# Shaping a nanobody against a T9SS C-terminal domain

A glutamate ends the target chain and marks one edge of the binding site, beside a patch of leucines and prolines. The target is the T9SS C-terminal target domain-containing protein of a Bacteroidota bacterium, and the binder is a 113-residue nanobody. All structures here are generated by a model, and all effects on binding are predicted from them rather than measured.

Target: MEPIIRLLGPQSLAIDMRPPLSPPHPNPTPGRISWDFDAPYTGTVAVWSLTGQRLETASVAGRTRVEIDLQAYPPGLYLLRREDGQVAKVLRE

Starting nanobody: DVQLQASGGGSVQAGGSLRLSCVASQNISDLAAIGWYRQVPGSQRERVALIWEGNPYYAGSVEGRFTISRDNAKNSIYLQMNNLKPEDSAVYYCRAYTVGSYWGQGTQVTVSS

The predicted pose of the binder on its target:
Amino acid sequence: MEPIIRLLGPQSLAIDMRPPLSPPHPNPTPGRISWDFDAPYTGTVAVWSLTGQRLETASVAGRTRVEIDLQAYPPGLYLLRREDGQVAKVLRE
Amino acid sequence: DVQLQASGGGSVQAGGSLRLSCVASQNISDLAAIGWYRQVPGSQRERVALIWEGNPYYAGSVEGRFTISRDNAKNSIYLQMNNLKPEDSAVYYCRAYTVGSYWGQGTQVTVSS
Repeated sequence: MEPIIRLLGPQSLAIDMRPPLSPPHPNPTPGRISWDFDAPYTGTVAVWSLTGQRLETASVAGRTRVEIDLQAYPPGLYLLRREDGQVAKVLRE
Repeated sequence: DVQLQASGGGSVQAGGSLRLSCVASQNISDLAAIGWYRQVPGSQRERVALIWEGNPYYAGSVEGRFTISRDNAKNSIYLQMNNLKPEDSAVYYCRAYTVGSYWGQGTQVTVSS
């Protein structure tokens, strides 16, 4: 934590306030989901269990959507994470 | 493990109403999601109504007629079923999600024409 200092003066930099992406859909899902992006994205999307295990990673190459199939995993709650910090919760029914 | 006890099923005439209840063994505020599914013999269980992230999600065939609600103090969820139709006849199960999922035992709903 920064102390009370002059960095908060008129020279303070704006913090990146990117809005969250729309949730993946359908959510809840019977297995397959689509996650729409607001701009073309290149990178990975990882699927994580709530126990902290990375279950799979999908590569995305300049696309505005990724499709992921959760049917191989048990019903429950999962997280999708992009490399740039965007996160979404998905209920796999 | 989450244990779920469903009740309130029965027989009604078409156009009638029933209210199903489900009591959970732990605080329902600690569950990721909870709701109702139904099964007609020979078919898979299908979602009827589910509370996920504070929002209800209904099957299209029941929207406007069924209402899911919860009472955290009683560790219970309810399904108010109005304007019942013969196609609503099924065994109704409550289901809870945490890391995994858990089913309650079913309660039969039978709607006569």

Numbering is sequential along each chain, not by antibody convention. Initially, binder Tyr37 and Arg47 hold that glutamate, target Glu93, through a hydrogen bond and a salt bridge. Binder Glu53 pairs with target Lys89, while side chains from all three CDRs lie against the target's strands and loops. Each mutant is built on the reference, the best design so far, and compared with it. All mutations are in the binder.

## Around target Leu77 and Leu91

Ala32Ile/Tyr97Ser has a strongly negative predicted effect. In the reference, Ala32 of CDR1 rests on target Leu77, and Tyr97 of CDR3 covers target Leu91 and Glu93. The mutant cannot be placed reliably. Isoleucine may crowd its position, or serine may leave too much of the target uncovered.

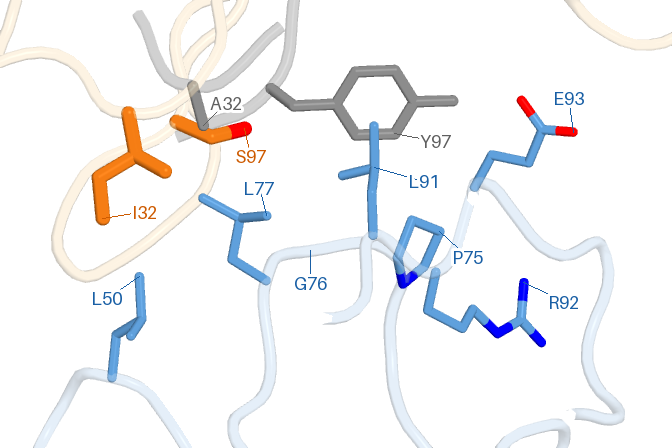
Ala32Ile/Tyr97Ser near target Leu77, Leu91 and Glu93, with old side chains gray, new ones orange and target residues blue. Only one of the repeated predictions is pictured each time, with dashes for its possible hydrogen bonds; some don't hold up in repeat predictions, and the text doesn't count them.

Trp52His/Tyr97Met is also expected to hurt badly. Trp52 of CDR2 donates a hydrogen bond to target Asn27 and spreads across target Pro28, Leu77 and the strand from Lys89 to Leu91. Histidine is smaller and more polar, and methionine lacks the flat face of Tyr97. No dependable binding mode emerges, perhaps because both broad surfaces change together.

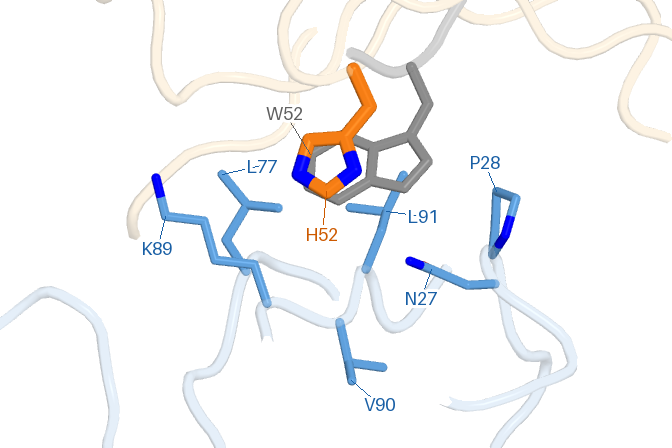
Trp52His beside target Asn27, Pro28, Leu77 and Leu91.

For Arg95Asn/Tyr97Gly, the predicted effect is again strongly negative, and the complex is uncertain. Arg95 only grazes target Pro75 and Glu93, so losing the ring at 97 is the likelier cause. Still, position 97 never changes alone in these mutants, and the lost positive charge may contribute.

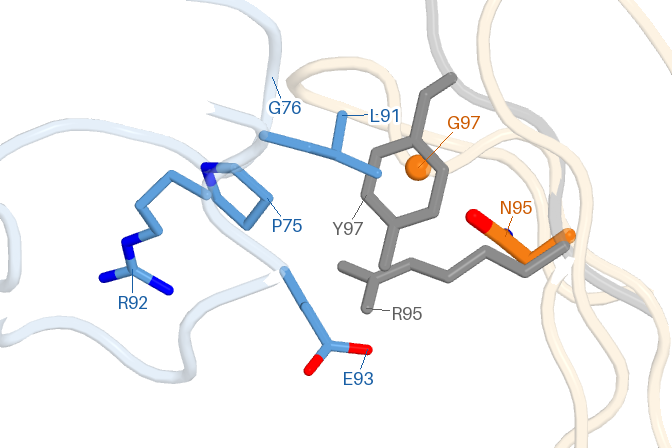
Arg95Asn/Tyr97Gly laid onto the reference pose, near target Pro75, Leu91 and Glu93.

Ala33Met/Tyr57Val is expected to hurt severely. Ala33 lies against target Leu91, where a long methionine may not fit, and Tyr57 lies against target Pro28, which a short valine may not reach. Without a trustworthy model of the mutant complex, neither explanation can be preferred.

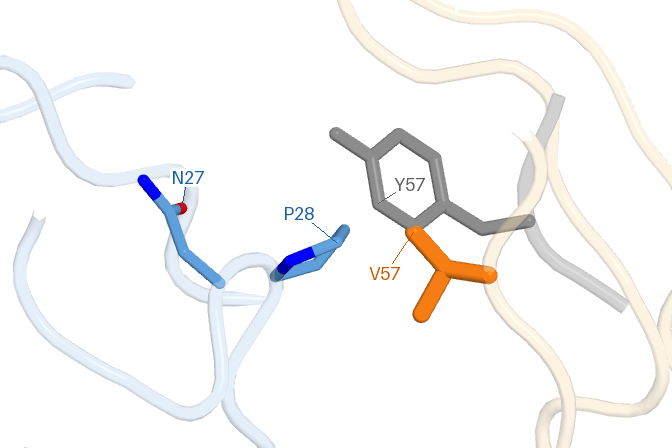
Tyr57Val beside target Asn27 and Pro28.

## The CDR3 edge and the aromatic core

Thr98Ile/Gly100Glu carries a large negative predicted effect, with no convincing placement. Thr98 merely skirts target Gly76 and Leu77, and Gly100 skirts target Pro75 and Gly76, so the contacts explain little. Added bulk or negative charge could disturb how the loop approaches the target.

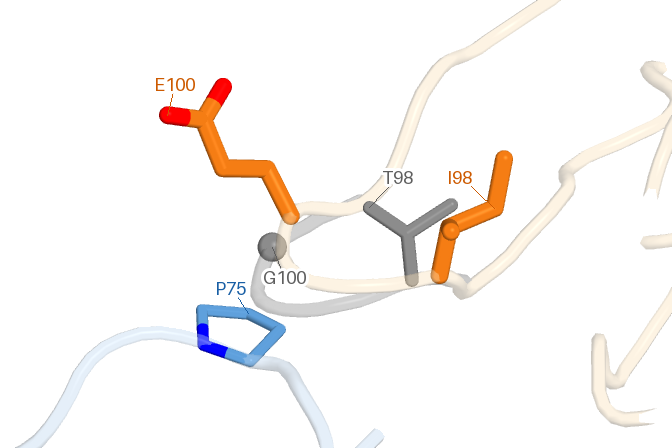
Thr98Ile/Gly100Glu laid onto the reference pose, near target Pro75.

Trp52Tyr/Gly100Arg is expected to help, and becomes the reference. Tyr52 lies against target Asn27, Pro28, Leu77 and Leu91, giving up tryptophan's hydrogen bond and its contacts with target Lys89 and Val90. Arg100 remains peripheral, but binder Thr98 gains a backbone-to-backbone hydrogen bond with target Leu77. The smaller ring may let CDR3 settle closer, although either mutation could be responsible.

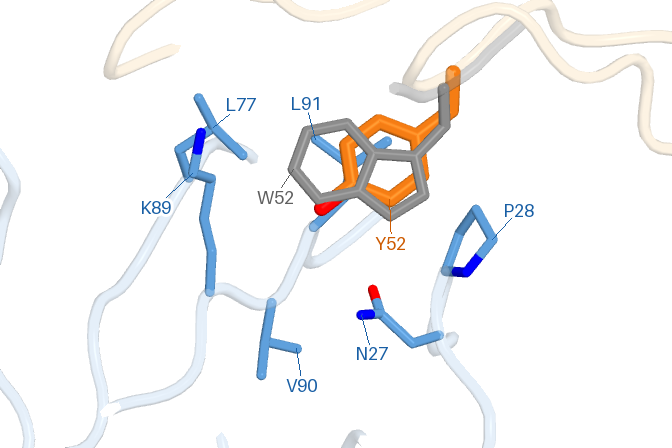
Trp52Tyr among target Asn27, Pro28, Leu77, Lys89, Val90 and Leu91.

The predicted effect of Tyr97Phe/Val99Ala is positive, and both mutations carry forward. Phe97 keeps the packing on target Leu91 and Glu93, though not that on target Pro75. Ala99 still meets target Leu50 but leaves target Thr51. Fewer contacts do not explain a gain, but the result suggests that the ring at 97 matters more than its hydroxyl.

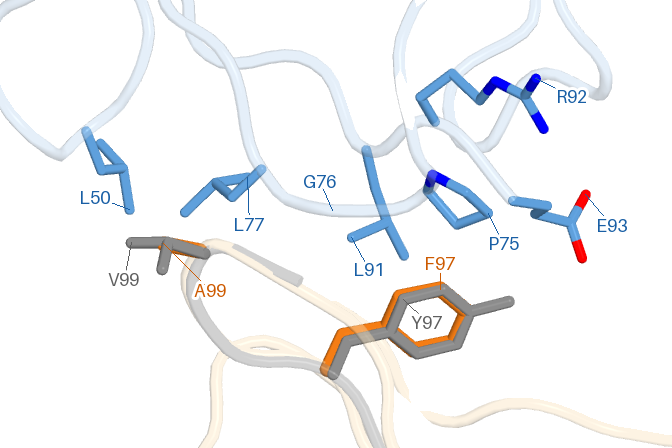
Tyr97Phe/Val99Ala near target Leu50, Pro75, Leu91 and Glu93.

## The CDR2 face at target Pro28

Leu50Ile/Arg100Val is expected to hurt considerably. Binder Leu50 packs against target Pro28, whereas isoleucine only brushes that residue and target Leu91. Branching nearer the backbone may put the same hydrophobic volume in a less useful place. Val100, like the arginine it replaces, hardly engages target Pro75 and Gly76.

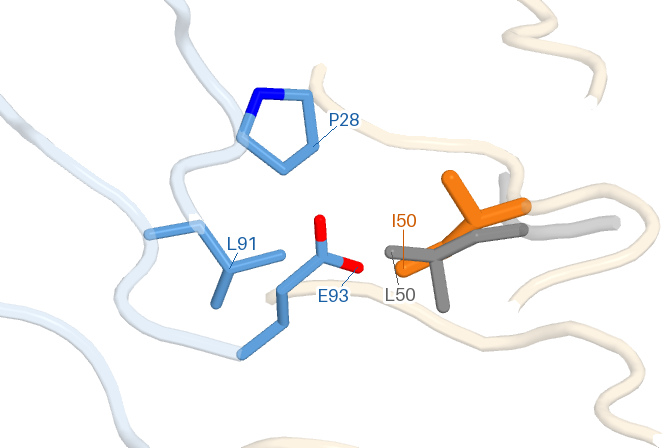
Binder Leu50Ile near target Pro28, Leu91 and Glu93.

With Leu50Val/Ser101Ala, the predicted effect is negative. Valine loses target Pro28 and makes only glancing contact with target Leu91 and Glu93. Ala101 comes closer than serine did to target Pro75, packing on it and forming a backbone hydrogen bond. That gain apparently fails to offset the shorter side chain at 50.

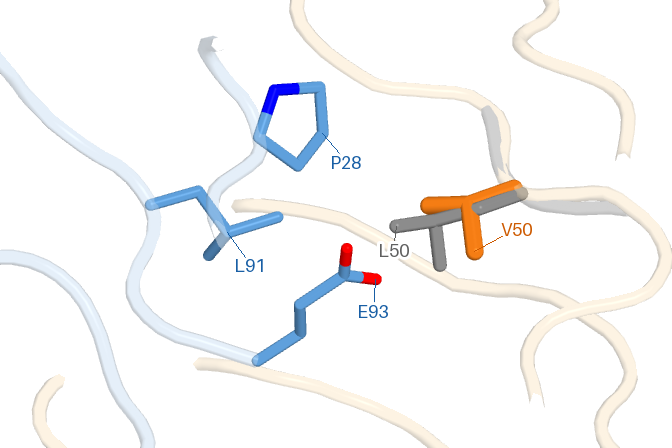
Binder Leu50Val near target Pro28, Leu91 and Glu93.

Leu50Ile/Tyr52Trp is likewise expected to hurt. Tryptophan recovers its hydrogen bond to target Asn27 and its reach to target Lys89 and Val90, while isoleucine again sits loosely by target Pro28. The recurring losses point toward leucine at binder position 50, although it is never tested alone.

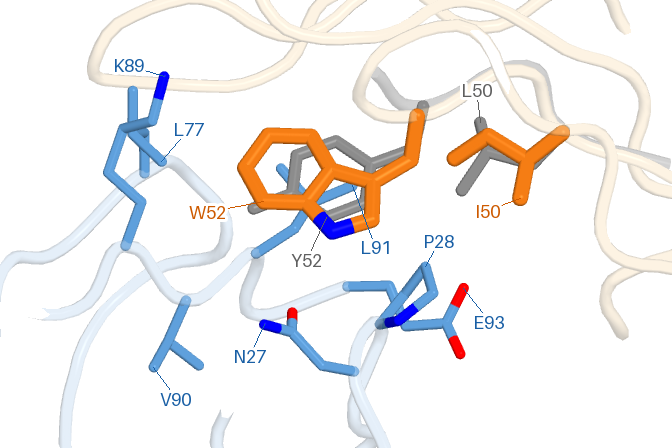
Binder Leu50Ile/Tyr52Trp near target Asn27, Pro28 and Leu91.

Arg95Met/Arg100Gln has a negative predicted effect. Met95 loses arginine's slight contact with target Pro75 and Glu93, and Gln100 stays marginal. Binder Phe97 and Ser101 gain packing on target Pro75, while binder Ala33 leaves target Leu91. These shifts offer no clear explanation, but removing two positive charges could weaken attraction to the target's acidic end.

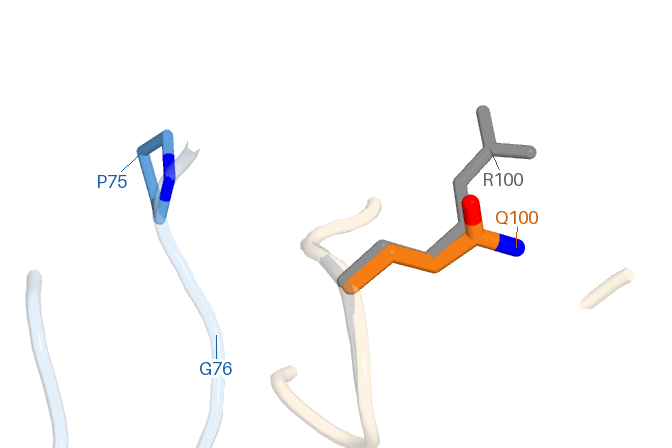
Arg100Gln beside target Pro75 and Gly76.

A strongly negative effect is predicted for Leu50Trp/Tyr52Phe. Both original residues pack on target Pro28, and the mutant has no well-defined position on the target. Tryptophan may overfill this shared space, though the missing hydroxyl at 52 could also matter.

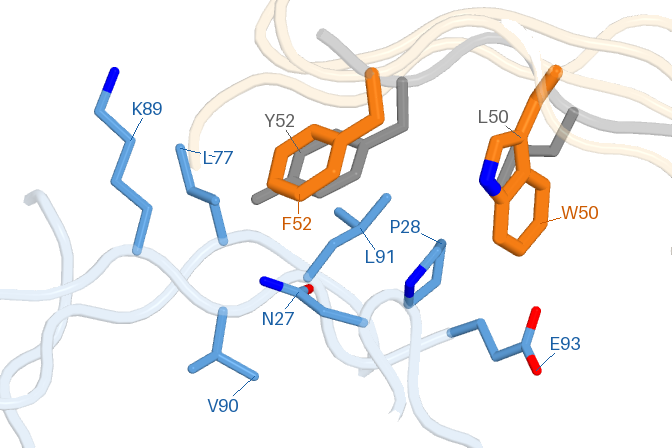
Binder Leu50Trp/Tyr52Phe near target Asn27, Pro28 and Leu91.

Tyr52Ser/Tyr57Asn is expected to hurt greatly. Ser52 keeps none of tyrosine's steady contacts, and Asn57 trades packing on target Pro28 for a light touch there and at target Asn27. Binder Arg47 now leans on the proline, but small polar residues seem poor replacements for two rings over this largely nonpolar surface.

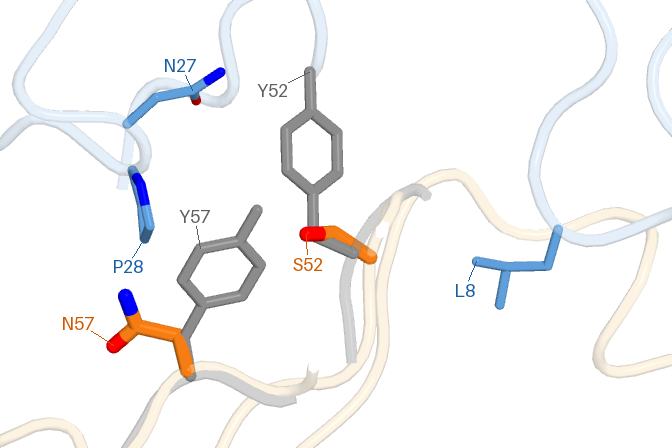
Tyr52Ser/Tyr57Asn near target Asn27 and Pro28, with the old binder laid onto the new pose.

## The loops at the rim

The predicted effect of Asn55Ala/Ala99Ser is essentially neutral, so the reference stands. Neither residue at 55 holds the target, and Ser99 meets target Leu50 as alanine does. Binder Tyr52 gains a hydrogen bond to target Asn27 without evident net benefit. Position 99 appears to tolerate a small polar group.

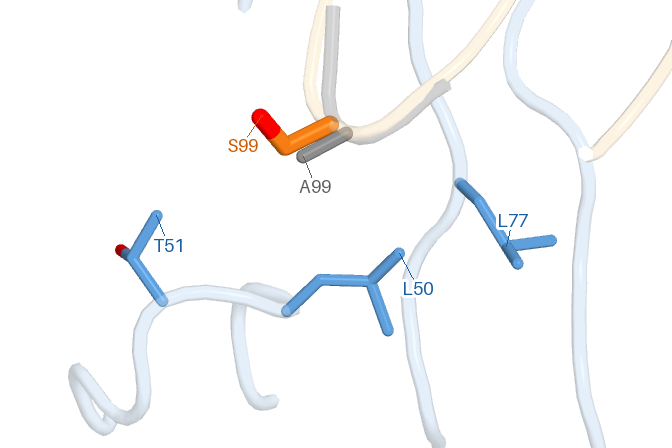
Ala99Ser near target Leu50, Thr51 and Leu77.

Ser29Leu/Tyr57Leu is expected to help, and supplies the new reference. Position 29 makes no lasting target contact before or after, while Leu57 preserves the packing on target Pro28, showing that a ring is unnecessary there. Binder Tyr52 gains hydrogen bonds to target Asn27 and the Leu91 backbone, and binder Tyr37 adds packing on target Glu93.

In exchange, binder Leu50 leaves target Pro28, Tyr52 leaves target Leu77, and the salt bridge from binder Glu53 to target Lys89 disappears. A better seating of Tyr52 may outweigh these losses, but neither mutation can claim sole credit.

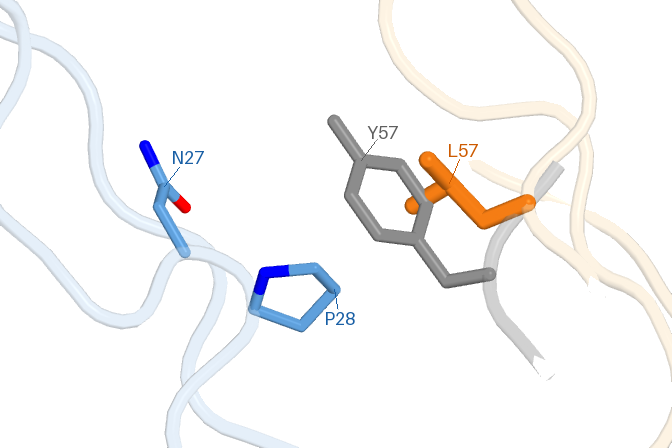
Tyr57Leu beside target Asn27 and Pro28.

For Ala99Gly/Ser101Trp, the predicted effect is strongly negative. Gly99 loses target Leu50. Ser101, whose backbone by now bonds to target Pro75, gives way to a tryptophan that covers target Pro75, Leu91 and Glu93 and bonds to the target Arg92 backbone.

The binder shifts: its Glu53 regains target Lys89 and its Phe97 reaches target Gly76 and Leu77, but Ala32 leaves that leucine and Tyr52 loses both hydrogen bonds. The bulky ring plausibly wins its contacts by displacing better ones.

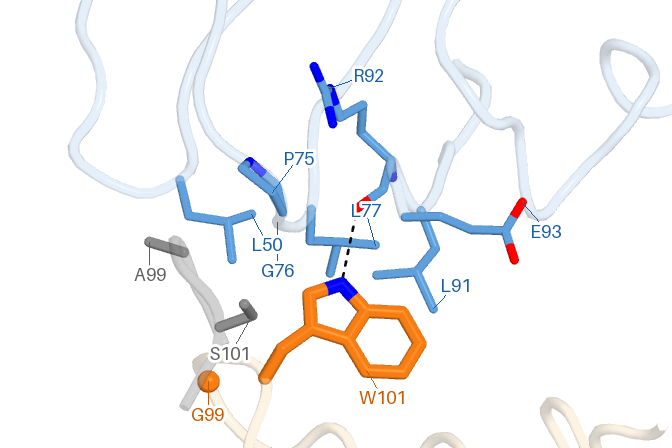
Ala99Gly/Ser101Trp near target Leu50, Pro75, Leu91, Arg92 and Glu93.

## What the site favors

The best design is Ser29Leu/Trp52Tyr/Tyr57Leu/Tyr97Phe/Val99Ala/Gly100Arg. Its interface is modelled with confidence, and its predicted binding is far better than that of the starting nanobody.

Final nanobody: DVQLQASGGGSVQAGGSLRLSCVASQNILDLAAIGWYRQVPGSQRERVALIYEGNPLYAGSVEGRFTISRDNAKNSIYLQMNNLKPEDSAVYYCRAFTARSYWGQGTQVTVSS

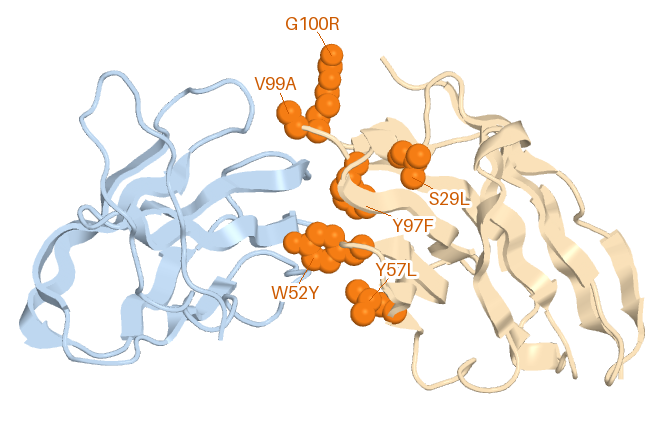
The final complex, with the target pale blue, the binder pale orange and side chains that differ from the start as orange spheres.

The predictions favor two aromatic binder residues on target Leu91: a tyrosine at 52 that also reaches target Asn27 and Pro28, and a phenylalanine at 97 that extends to target Glu93. Binder Tyr37 and Arg47, never varied, provide that glutamate's polar partners. Leucine suits binder positions 50 and 57, with Leu57 covering target Pro28. Small side chains at binder 32, 99 and 101 accompany a close fit, in which the backbones of Thr98 and Ser101 bond to target Leu77 and Pro75. Arginines at binder 95 and 100 seem worth keeping despite little direct contact.

Because the mutations come in pairs, the warnings are inferences too. The predictions disfavor losing the ring at binder 97, small polar residues at 52 and 57, replacing the binder's Leu50, and added bulk at 32, 33 or 101, even where that bulk makes new contacts.